# Changing an Antibody Fv Against an ABM Domain-Containing Protein

The target is an ABM domain-containing protein from *Robbsia andropogonis*.

Target sequence: MTASPSHPSSADAASVFVVIAEFTVKPGAREAFLKVGAGDAEGSVSNEEGCFAFDVLVSEDGENRVTFHEVYRDRAAFETHKTQPHYKVFAEASPPLLAGAPTVRFYLSKPSKG

Starting binder, an antibody Fv (H: heavy chain, L: light chain, each numbered sequentially): VH: QVQLVQSGAEVKKPGSSVKVSCKASGGSSKINVTSWVRQAPGQGLEWMGSIIHILDYENYAQKFQGRVTITADESTSTAYMELSSLRSEDTAVYYCARVDSGDSNHWGQGTLVTVSS VL: DIQMTQSPSSVSASVGDRVTITCRASQGVSDYFNWYQQKPGKAPKLLIYAASSLQSGVPSRFSGSGSGTDFTLTISSLQPEDFATYYCQQALRSATFGQGTKVEIK

This is the structural model for those sequences.
């Protein structure tokens, strides 16, 4: 009986590129912000092969914080996302609704289970 | 493919109002955001305000708050900017700019408004 | 108000030169940042949006970089049609343009 050297498993194949964007929305602008955010989310998932998820997270405590959890194949897929019509609409329409600069952080996630 | 065509040049007296139109034609019929930017002779670009059509939400530069009104008529794909209480320093070319897709040149041709006594 | 300090105010250059224009925001604007080109008598034309994304139809000799407060537009090899005035713009809260950079024939 011969044991073969292990090969890299398919479970090592892909880290994904994750974007966490946190927005502080002006008082009274939360519903308007969620509407343009939903357009970006729906457009991304429906029209971008390289967008695997786009979740719009609303703070449970009712405050005016909204977080986008976005998952892409890689950084290039995220750069492609920024060329899309749904992104451009969000990018132009959302700033008047914000109380300040959003916080955007980038991650490489590791698959936990296949 | 989308063209923005603005109304013609106007000469106005101080204290009056002007309303500039911006009509979209060709390409997609949906207009999502319209912005208005002006440029005084020999000067840089100055943002005045915008309307987010799907939200019916207007945002104005503080300098123009109370004097500018931006509206839209979606049935004709036309946006409007009205500036009241005109002064000589309001003499400028007024541009509309719109976002609908990835096309780079969604600016109107500009409308010269001259304010003189 | 977010102030935009654009430099230089003018550049005298020859065809083929590398041209670099900088813009500084008085406070962080994330990547809500655009570059425009304007030729005399014409409306502005968007070149770069989201700090570094090239607008469709814009030649690849144009590039943008930076985030937060410091941004750069680079023309890698100046062409005759690139003689124009360039404006930066922050779009985070209201929009504020820089004062412009005129690129002229040397």

Every structure and binding effect described here was computed by structure-based prediction; none was measured.

1. The first mutant carried H:L55F and L:R93P. In the starting design, the first reference, H:L55 in CDR-H2 lay against the target's A32, K35 and V36, while L:R93 in CDR-L3 touched A99 and hydrogen-bonded to its backbone. The mutant ranked far worse, and the reference stayed. The model could not settle on a binding arrangement, so no new contacts can be read. Phenylalanine's greater bulk at H:55 may have contributed, but the swaps were not separated.

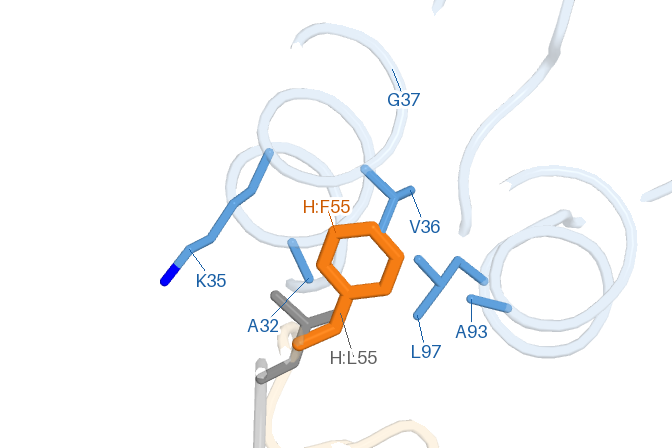
H:L55F laid onto the earlier pose, with the old side chain in gray, the new one in orange and target residues including A32, K35 and V36 in blue. Only one of the repeated predictions is pictured each time, with dashes for its possible hydrogen bonds; the discussion ignores those that don't recur across predictions.

2. Next came H:G102M and L:L92P. H:G102, in CDR-H3, had no steady contact; L:L92, in CDR-L3, touched the target's L98 and A101. By the model, this mutant was far less likely to bind, so both swaps were dropped. Again no dependable pose emerged. Methionine is much larger than glycine, which may have been a problem at H:102, though L:L92P could equally be to blame.

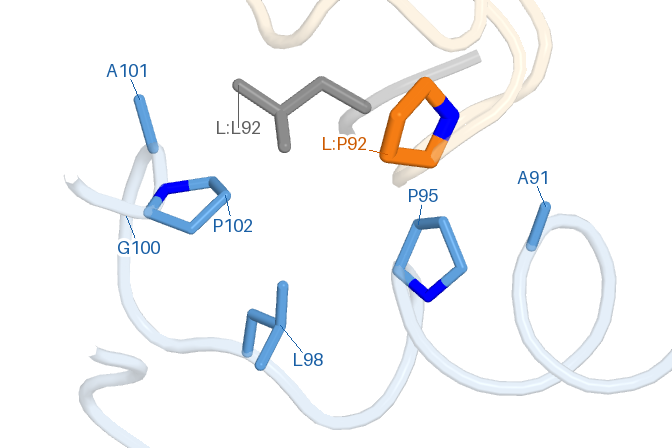
L:L92P laid onto the earlier pose, near the target's L98 and A101.

3. This mutant combined L:Y32R with L:S53E. L:Y32, in CDR-L1, rested on the target's P95 and P102; L:S53, in CDR-L2, had no steady contact. The pair was predicted to impair binding severely, and the reference was unchanged. The new residues could not be placed with confidence. One plausible factor is that arginine gave up the aromatic ring that had faced two prolines.

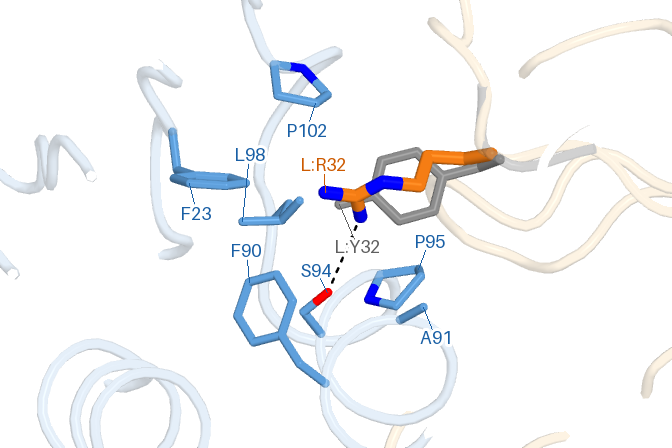
L:Y32R, near the target's P95 and P102.

4. Three swaps were made together: H:N32D, L:S52L and L:L92M. H:N32, in CDR-H1, touched the target's V89, L:L92 touched L98 and A101, and L:S52 had no steady contact. The mutant came out behind in the prediction, and none of the three was kept. H:D32 still met V89, L:M92 reached G100, A101 and P102, and L:L52 remained without steady contact. A backbone hydrogen bond from H:I54 to K35 disappeared. Aspartate's charge may have suited nonpolar V89 poorly.

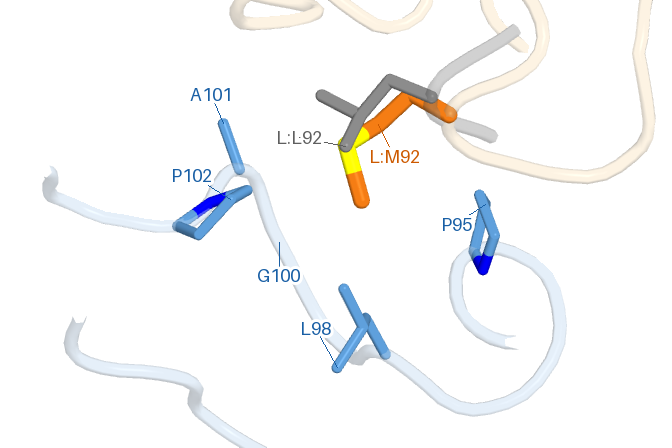
L:L92M, near the target's L98, G100, A101 and P102.

5. H:L55M, H:D100E and L:R93Y were tried together. H:L55 and L:R93 had the contacts described in the first paragraph; H:D100, in CDR-H3, had none that was steady. The mutant ranked worse, leaving the reference in place. H:M55 kept all three of leucine's contacts, H:E100 came only lightly against the target's E92, and L:Y93 moved to K26. The backbone bond from H:I54 to K35 was absent again. Glutamate beside E92 put like charges together, a possible cost.

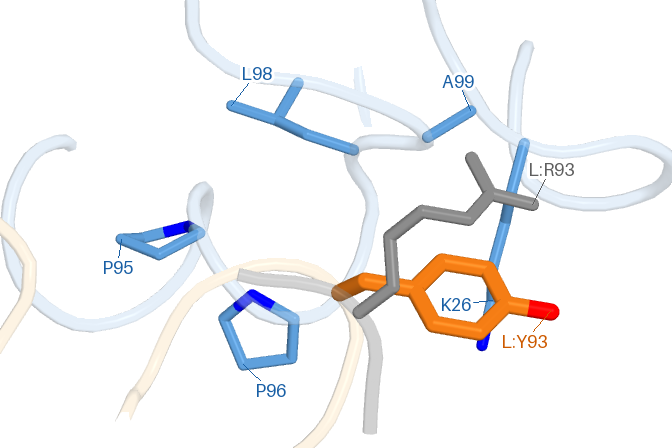
L:R93Y, with the old binder laid onto the new pose, near the target's K26 and A99.

6. H:N32S was paired with L:A95R. H:N32 touched the target's V89, while L:A95, in CDR-L3, had no steady contact. This mutant ranked better, and both swaps were carried forward in a new reference. L:R95 formed a salt bridge with E92 and a hydrogen bond to its backbone, whereas H:S32 met V89 only lightly. H:I31 gained K35 and V36, and H:I52 gained L97. H:L55 gave up V36, and H:I54 its backbone bond to K35, so that bond's loss need not spoil a design. Opposite charges at L:R95 and E92 probably helped.

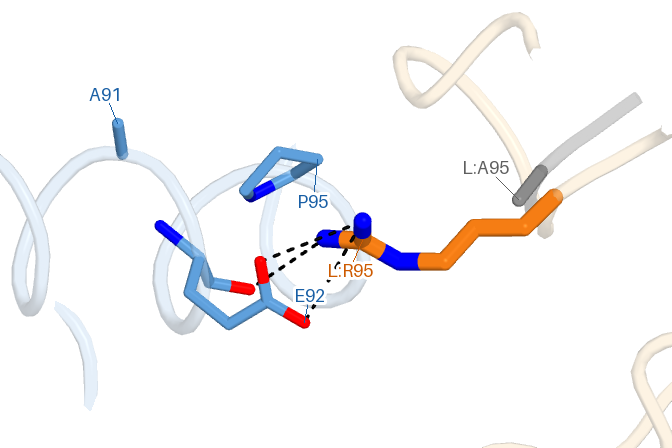
L:A95R, near the target's E92.

7. H:L55F returned, now with L:D31Y and L:Y49L. H:L55 touched the target's A32 and K35. L:Y49, a framework residue, touched K88 and hydrogen-bonded to the backbone of K82; L:D31 had no steady contact. Binding was predicted to be much impaired, and the swaps were discarded. No reliable pose was available to explain it. Leucine's side chain cannot hydrogen-bond as tyrosine's can, which may have mattered at L:49.

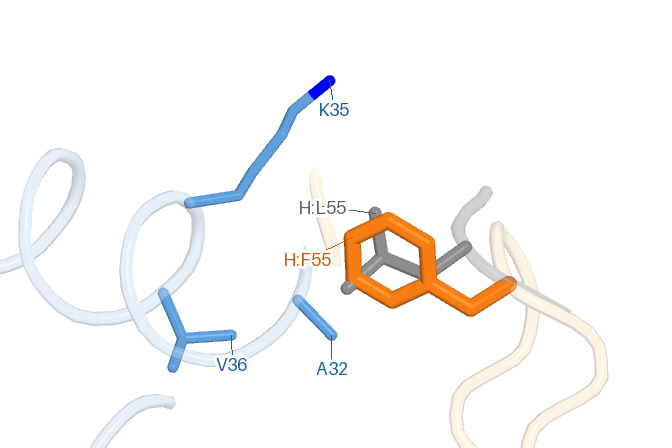
H:L55F, near the target's A32, K35 and V36.

8. H:S101G and L:L92N formed the next mutant. H:S101, in CDR-H3, lightly met the target's P85 and V89, and L:L92 touched A101. The mutant was less likely to bind, by the model, and the reference held. H:G101 kept the same light contacts. L:N92 made only slight contact with P95 and A101, although L:R93 gained P95. Polar asparagine was perhaps a poorer partner for nonpolar A101 than leucine.

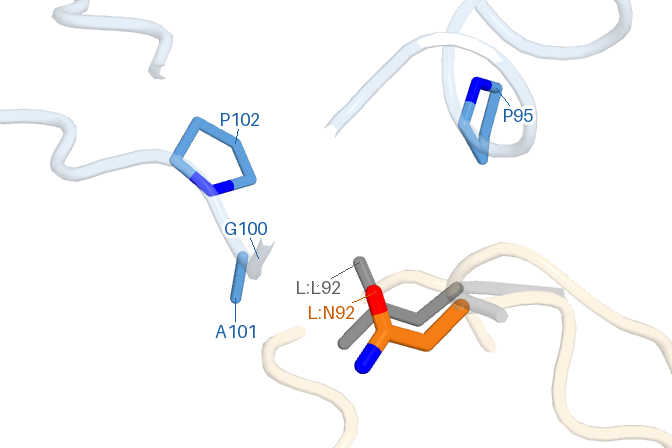
L:L92N, near the target's P95 and A101.

9. H:S101D was joined by L:R95Y. The serine lightly met the target's P85 and V89; L:R95 held its salt bridge with E92 and the hydrogen bond to that residue's backbone. The prediction put this mutant far behind, and neither swap was retained. The new pose was too uncertain to read. Tyrosine lacks arginine's positive charge, so loss of the salt bridge is a reasonable suspect, but H:S101D was not tested alone.

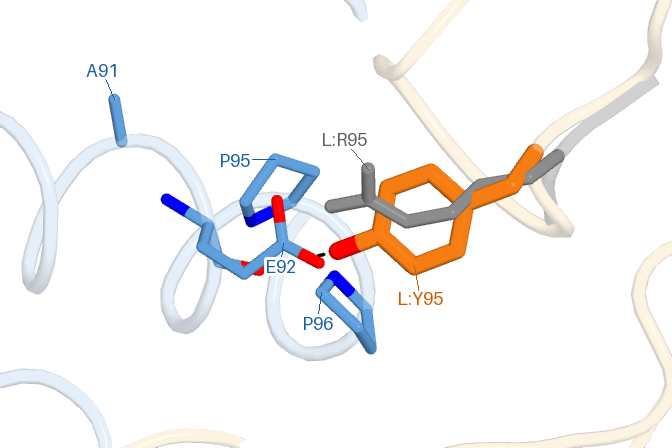
L:R95Y, near the target's E92 and P95.

10. The swaps here were H:V33R and L:Y32M. H:V33, in CDR-H1, touched the target's E92 and A93, while L:Y32 touched P95 and P102. The mutant ranked far worse, so the reference did not move. Its contacts could not be determined. As with L:Y32R, L:Y32M removed the aromatic ring near the prolines, which may be part of the reason.

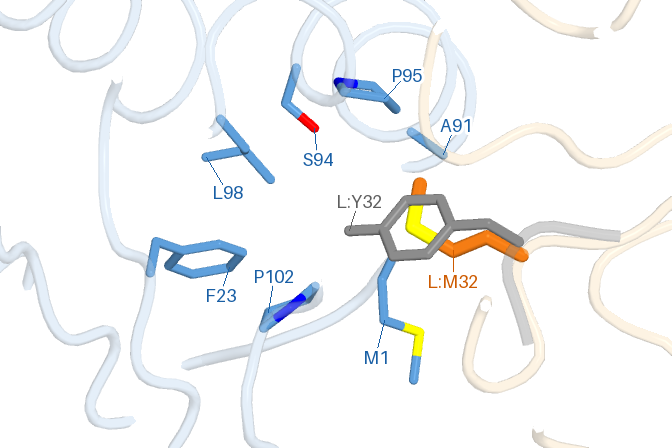
L:Y32M laid onto the earlier pose, near the target's P95 and P102.

11. H:I52F and L:Y49D were introduced together. H:I52, in CDR-H2, touched the target's A93 and L97; L:Y49 had its contacts with K82 and K88. A large drop in binding was predicted, and both swaps were abandoned. No trustworthy contacts were available. Phenylalanine may have been too bulky at H:52, but the loss of L:Y49 is just as open to suspicion.

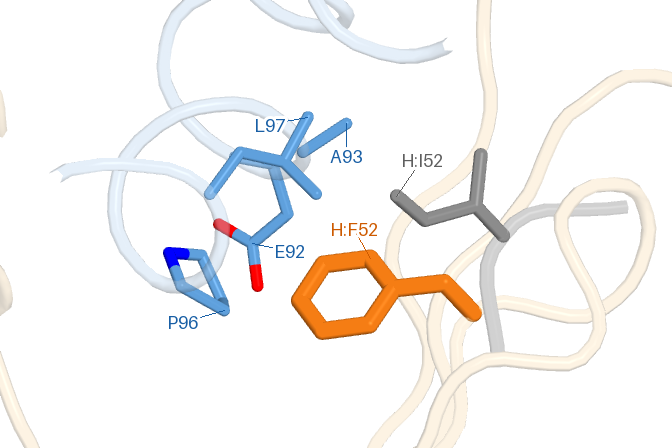
H:I52F, near the target's A93 and L97.

12. H:N59T was tested alone. H:N59, in CDR-H2, touched the target's P96. The mutant came out behind in the prediction, so asparagine stayed. Because this was a single swap, the result belongs to it. Threonine still touched P96, and the only listed loss was H:I31's contact with K35. These contacts do not really explain the result.

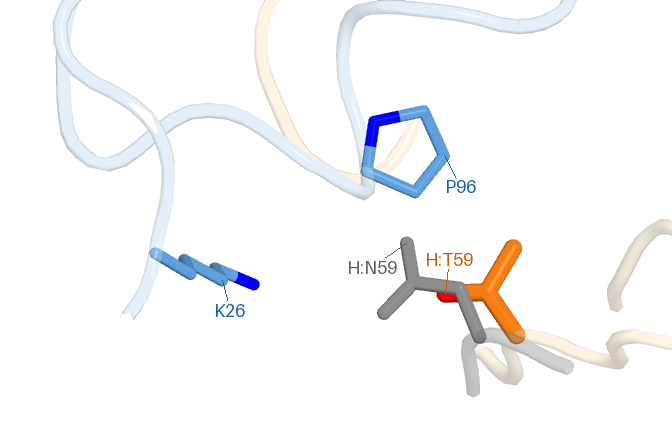
H:N59T, near the target's P96.

13. H:S101D came back, this time with L:A91F. The serine lightly met the target's P85 and V89, and L:A91, in CDR-L3, lightly met P95. The mutant was more likely to bind, by the model, and both swaps entered the new reference. H:D101 touched V89 and L:F91 touched E92. H:Y57 gained a hydrogen bond to the backbone of P96, and L:N34 one to E92. Three contacts went: H:I31 with K35, H:I52 with L97, and L:R93's hydrogen bond to the backbone of A99. Phenylalanine's larger side chain may have helped it reach E92.

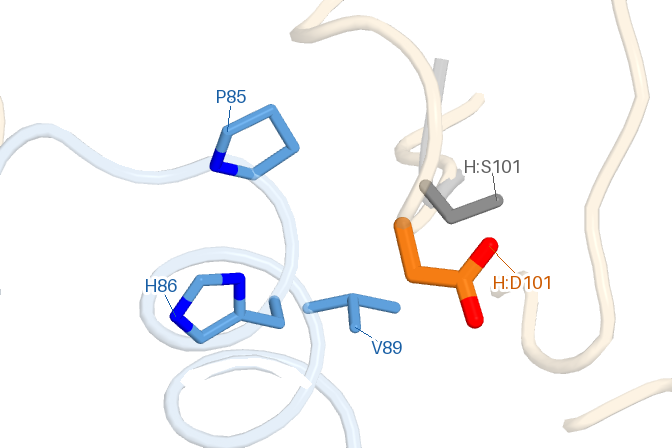
H:S101D, near the target's P85, H86 and V89.

14. H:L55V was a single swap. H:L55 touched the target's A32 and K35. It was predicted to improve binding, and valine was carried forward. H:V55 kept both contacts and H:I52 regained L97, while H:I31 lost V36 and H:V33 lost E92. Valine's smaller size may have suited the site, though the mixed contacts do not prove it.

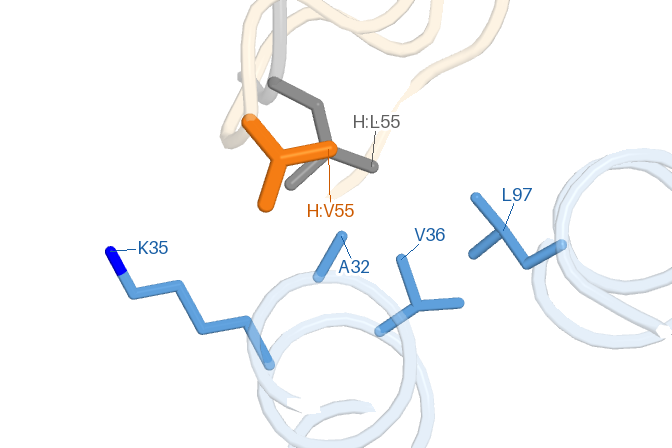
H:L55V, near the target's A32, K35, V36 and L97.

15. H:I31W, H:G102T and H:N105Y were combined. H:I31, in CDR-H1, touched the target's V89, H:G102 lightly met P85, and H:N105, in CDR-H3, had no steady contact. The mutant ranked better, and all three swaps were kept. H:W31 touched G39 and hydrogen-bonded to the backbone of K35. H:Y105 touched K88 and E92, with a hydrogen bond to E92. H:T102 still only grazed P85; H:I54 gained K35 and H:V99 gained K88. The two large aromatic residues probably added useful contact, but no swap was isolated.

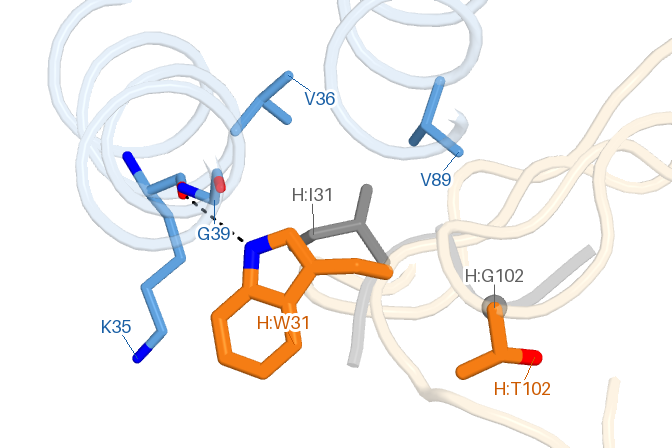
H:I31W and H:G102T, near the target's K35, V36, G39 and V89.

16. H:V55Y was combined with L:F91W. H:V55 touched the target's A32 and K35, and L:F91 touched E92. The mutant came out far behind in the prediction, and the reference remained. H:Y55 reached A32, V36, A93 and L97 and hydrogen-bonded to the backbone of A93; L:W91 touched A91 instead of E92. H:I52 and H:Y57 lost L97, and H:N59 lost P96, despite gains elsewhere. Tyrosine's bulk may have disturbed its neighbors.

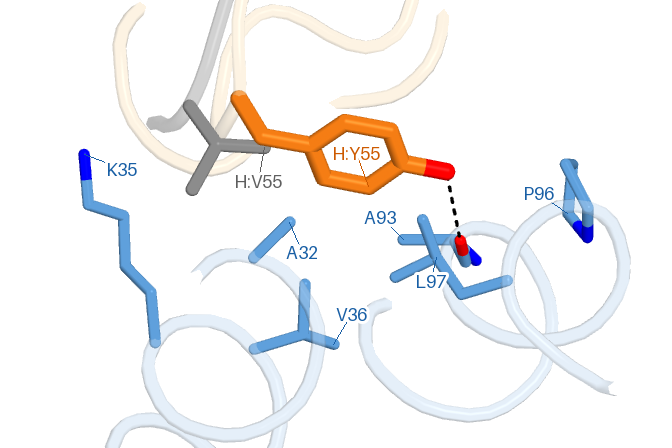
H:V55Y, near the target's A32, K35, A93 and L97.

17. L:Y49L was paired with L:F91W. L:Y49 touched the target's K88 and hydrogen-bonded to the backbone of K82; L:F91 touched E92. Binding was predicted to be far weaker, and neither swap was adopted. L:L49 touched Y87 and K88 but had no hydrogen bond to K82, and L:W91 touched A91 and P95. L:N34 lost its bond to E92 and L:Y32 its contact with P95, while L:R95 and H:V33 gained contacts. The missing polar group at L:49 may have counted.

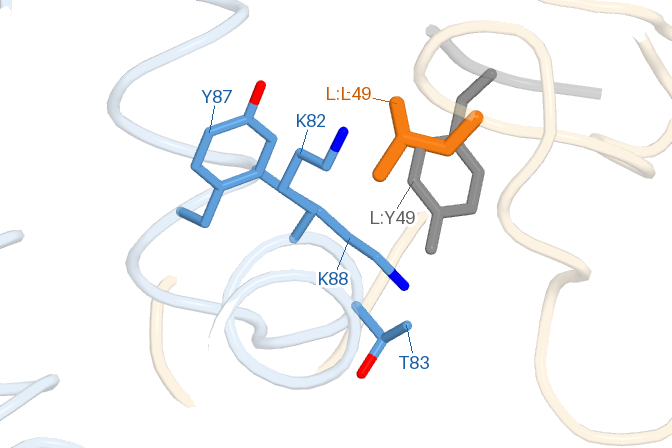
L:Y49L, near the target's K82, Y87 and K88.

18. H:Y57K and L:F91N were made together. H:Y57, in CDR-H2, touched the target's L97, and L:F91 touched E92. The mutant ranked worse, so the reference stood. H:K57 still touched L97, but L:N91 only grazed A91, E92 and P95. H:V33 gained E92, while L:N34 lost its hydrogen bond there. Asparagine's smaller, non-aromatic side chain may have been a poor substitute at L:91.

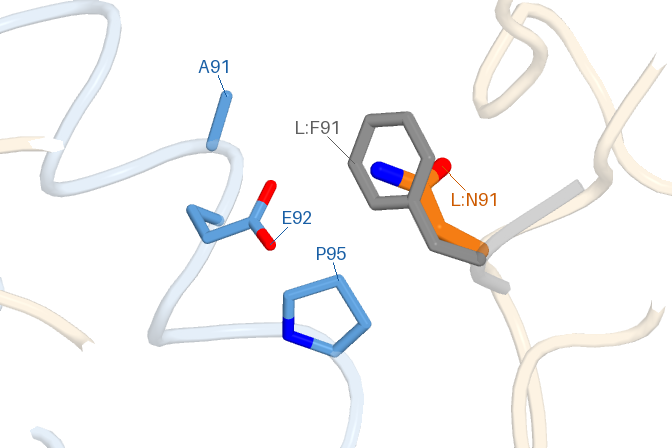
L:F91N, near the target's A91, E92 and P95.

The overall best was therefore the mutant from paragraph 15, predicted to be far better than the start. It combined H:I31W, H:N32S, H:L55V, H:S101D, H:G102T, H:N105Y, L:A91F and L:A95R.

Final binder: VH: QVQLVQSGAEVKKPGSSVKVSCKASGGSSKWSVTSWVRQAPGQGLEWMGSIIHIVDYENYAQKFQGRVTITADESTSTAYMELSSLRSEDTAVYYCARVDDTDSYHWGQGTLVTVSS VL: DIQMTQSPSSVSASVGDRVTITCRASQGVSDYFNWYQQKPGKAPKLLIYAASSLQSGVPSRFSGSGSGTDFTLTISSLQPEDFATYYCQQFLRSRTFGQGTKVEIK

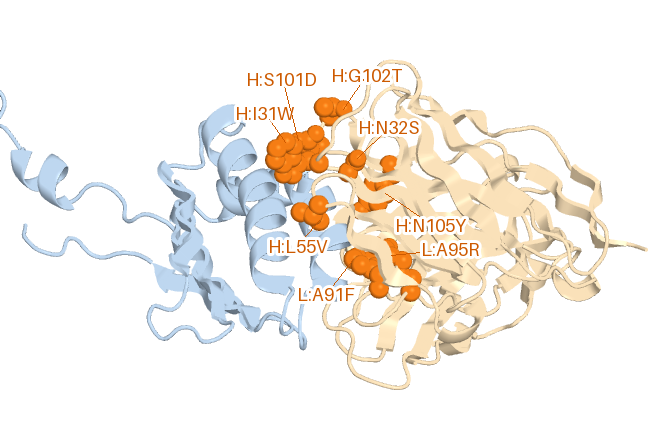
The whole final complex, with the target in pale blue, the binder in pale orange and the side chains that differ from the start as orange spheres.

What does this target want from a binder? The predictions favored a compact aliphatic residue at H:55, against A32 and K35. Valine beat leucine in a clean test, while methionine, phenylalanine and tyrosine all appeared in losing combinations. H:N59 was also worth keeping, since threonine alone did worse.

Around the target's E92, they favored arginine at L:95 for charge pairing, phenylalanine at L:91 and tyrosine at H:105. Tryptophan and asparagine at L:91 are best avoided, though neither was tested alone. Keeping tyrosine at L:49, near K82 and K88, and at L:32, near P95 and P102, also looks prudent: every mutant that replaced either fell far behind, always with other swaps present.

Tryptophan at H:31 is a promising partner for K35 and G39, but its own share is unknown. H:S101D lost in one pairing and won in another, a reminder to judge a swap by its company as well as its chemistry.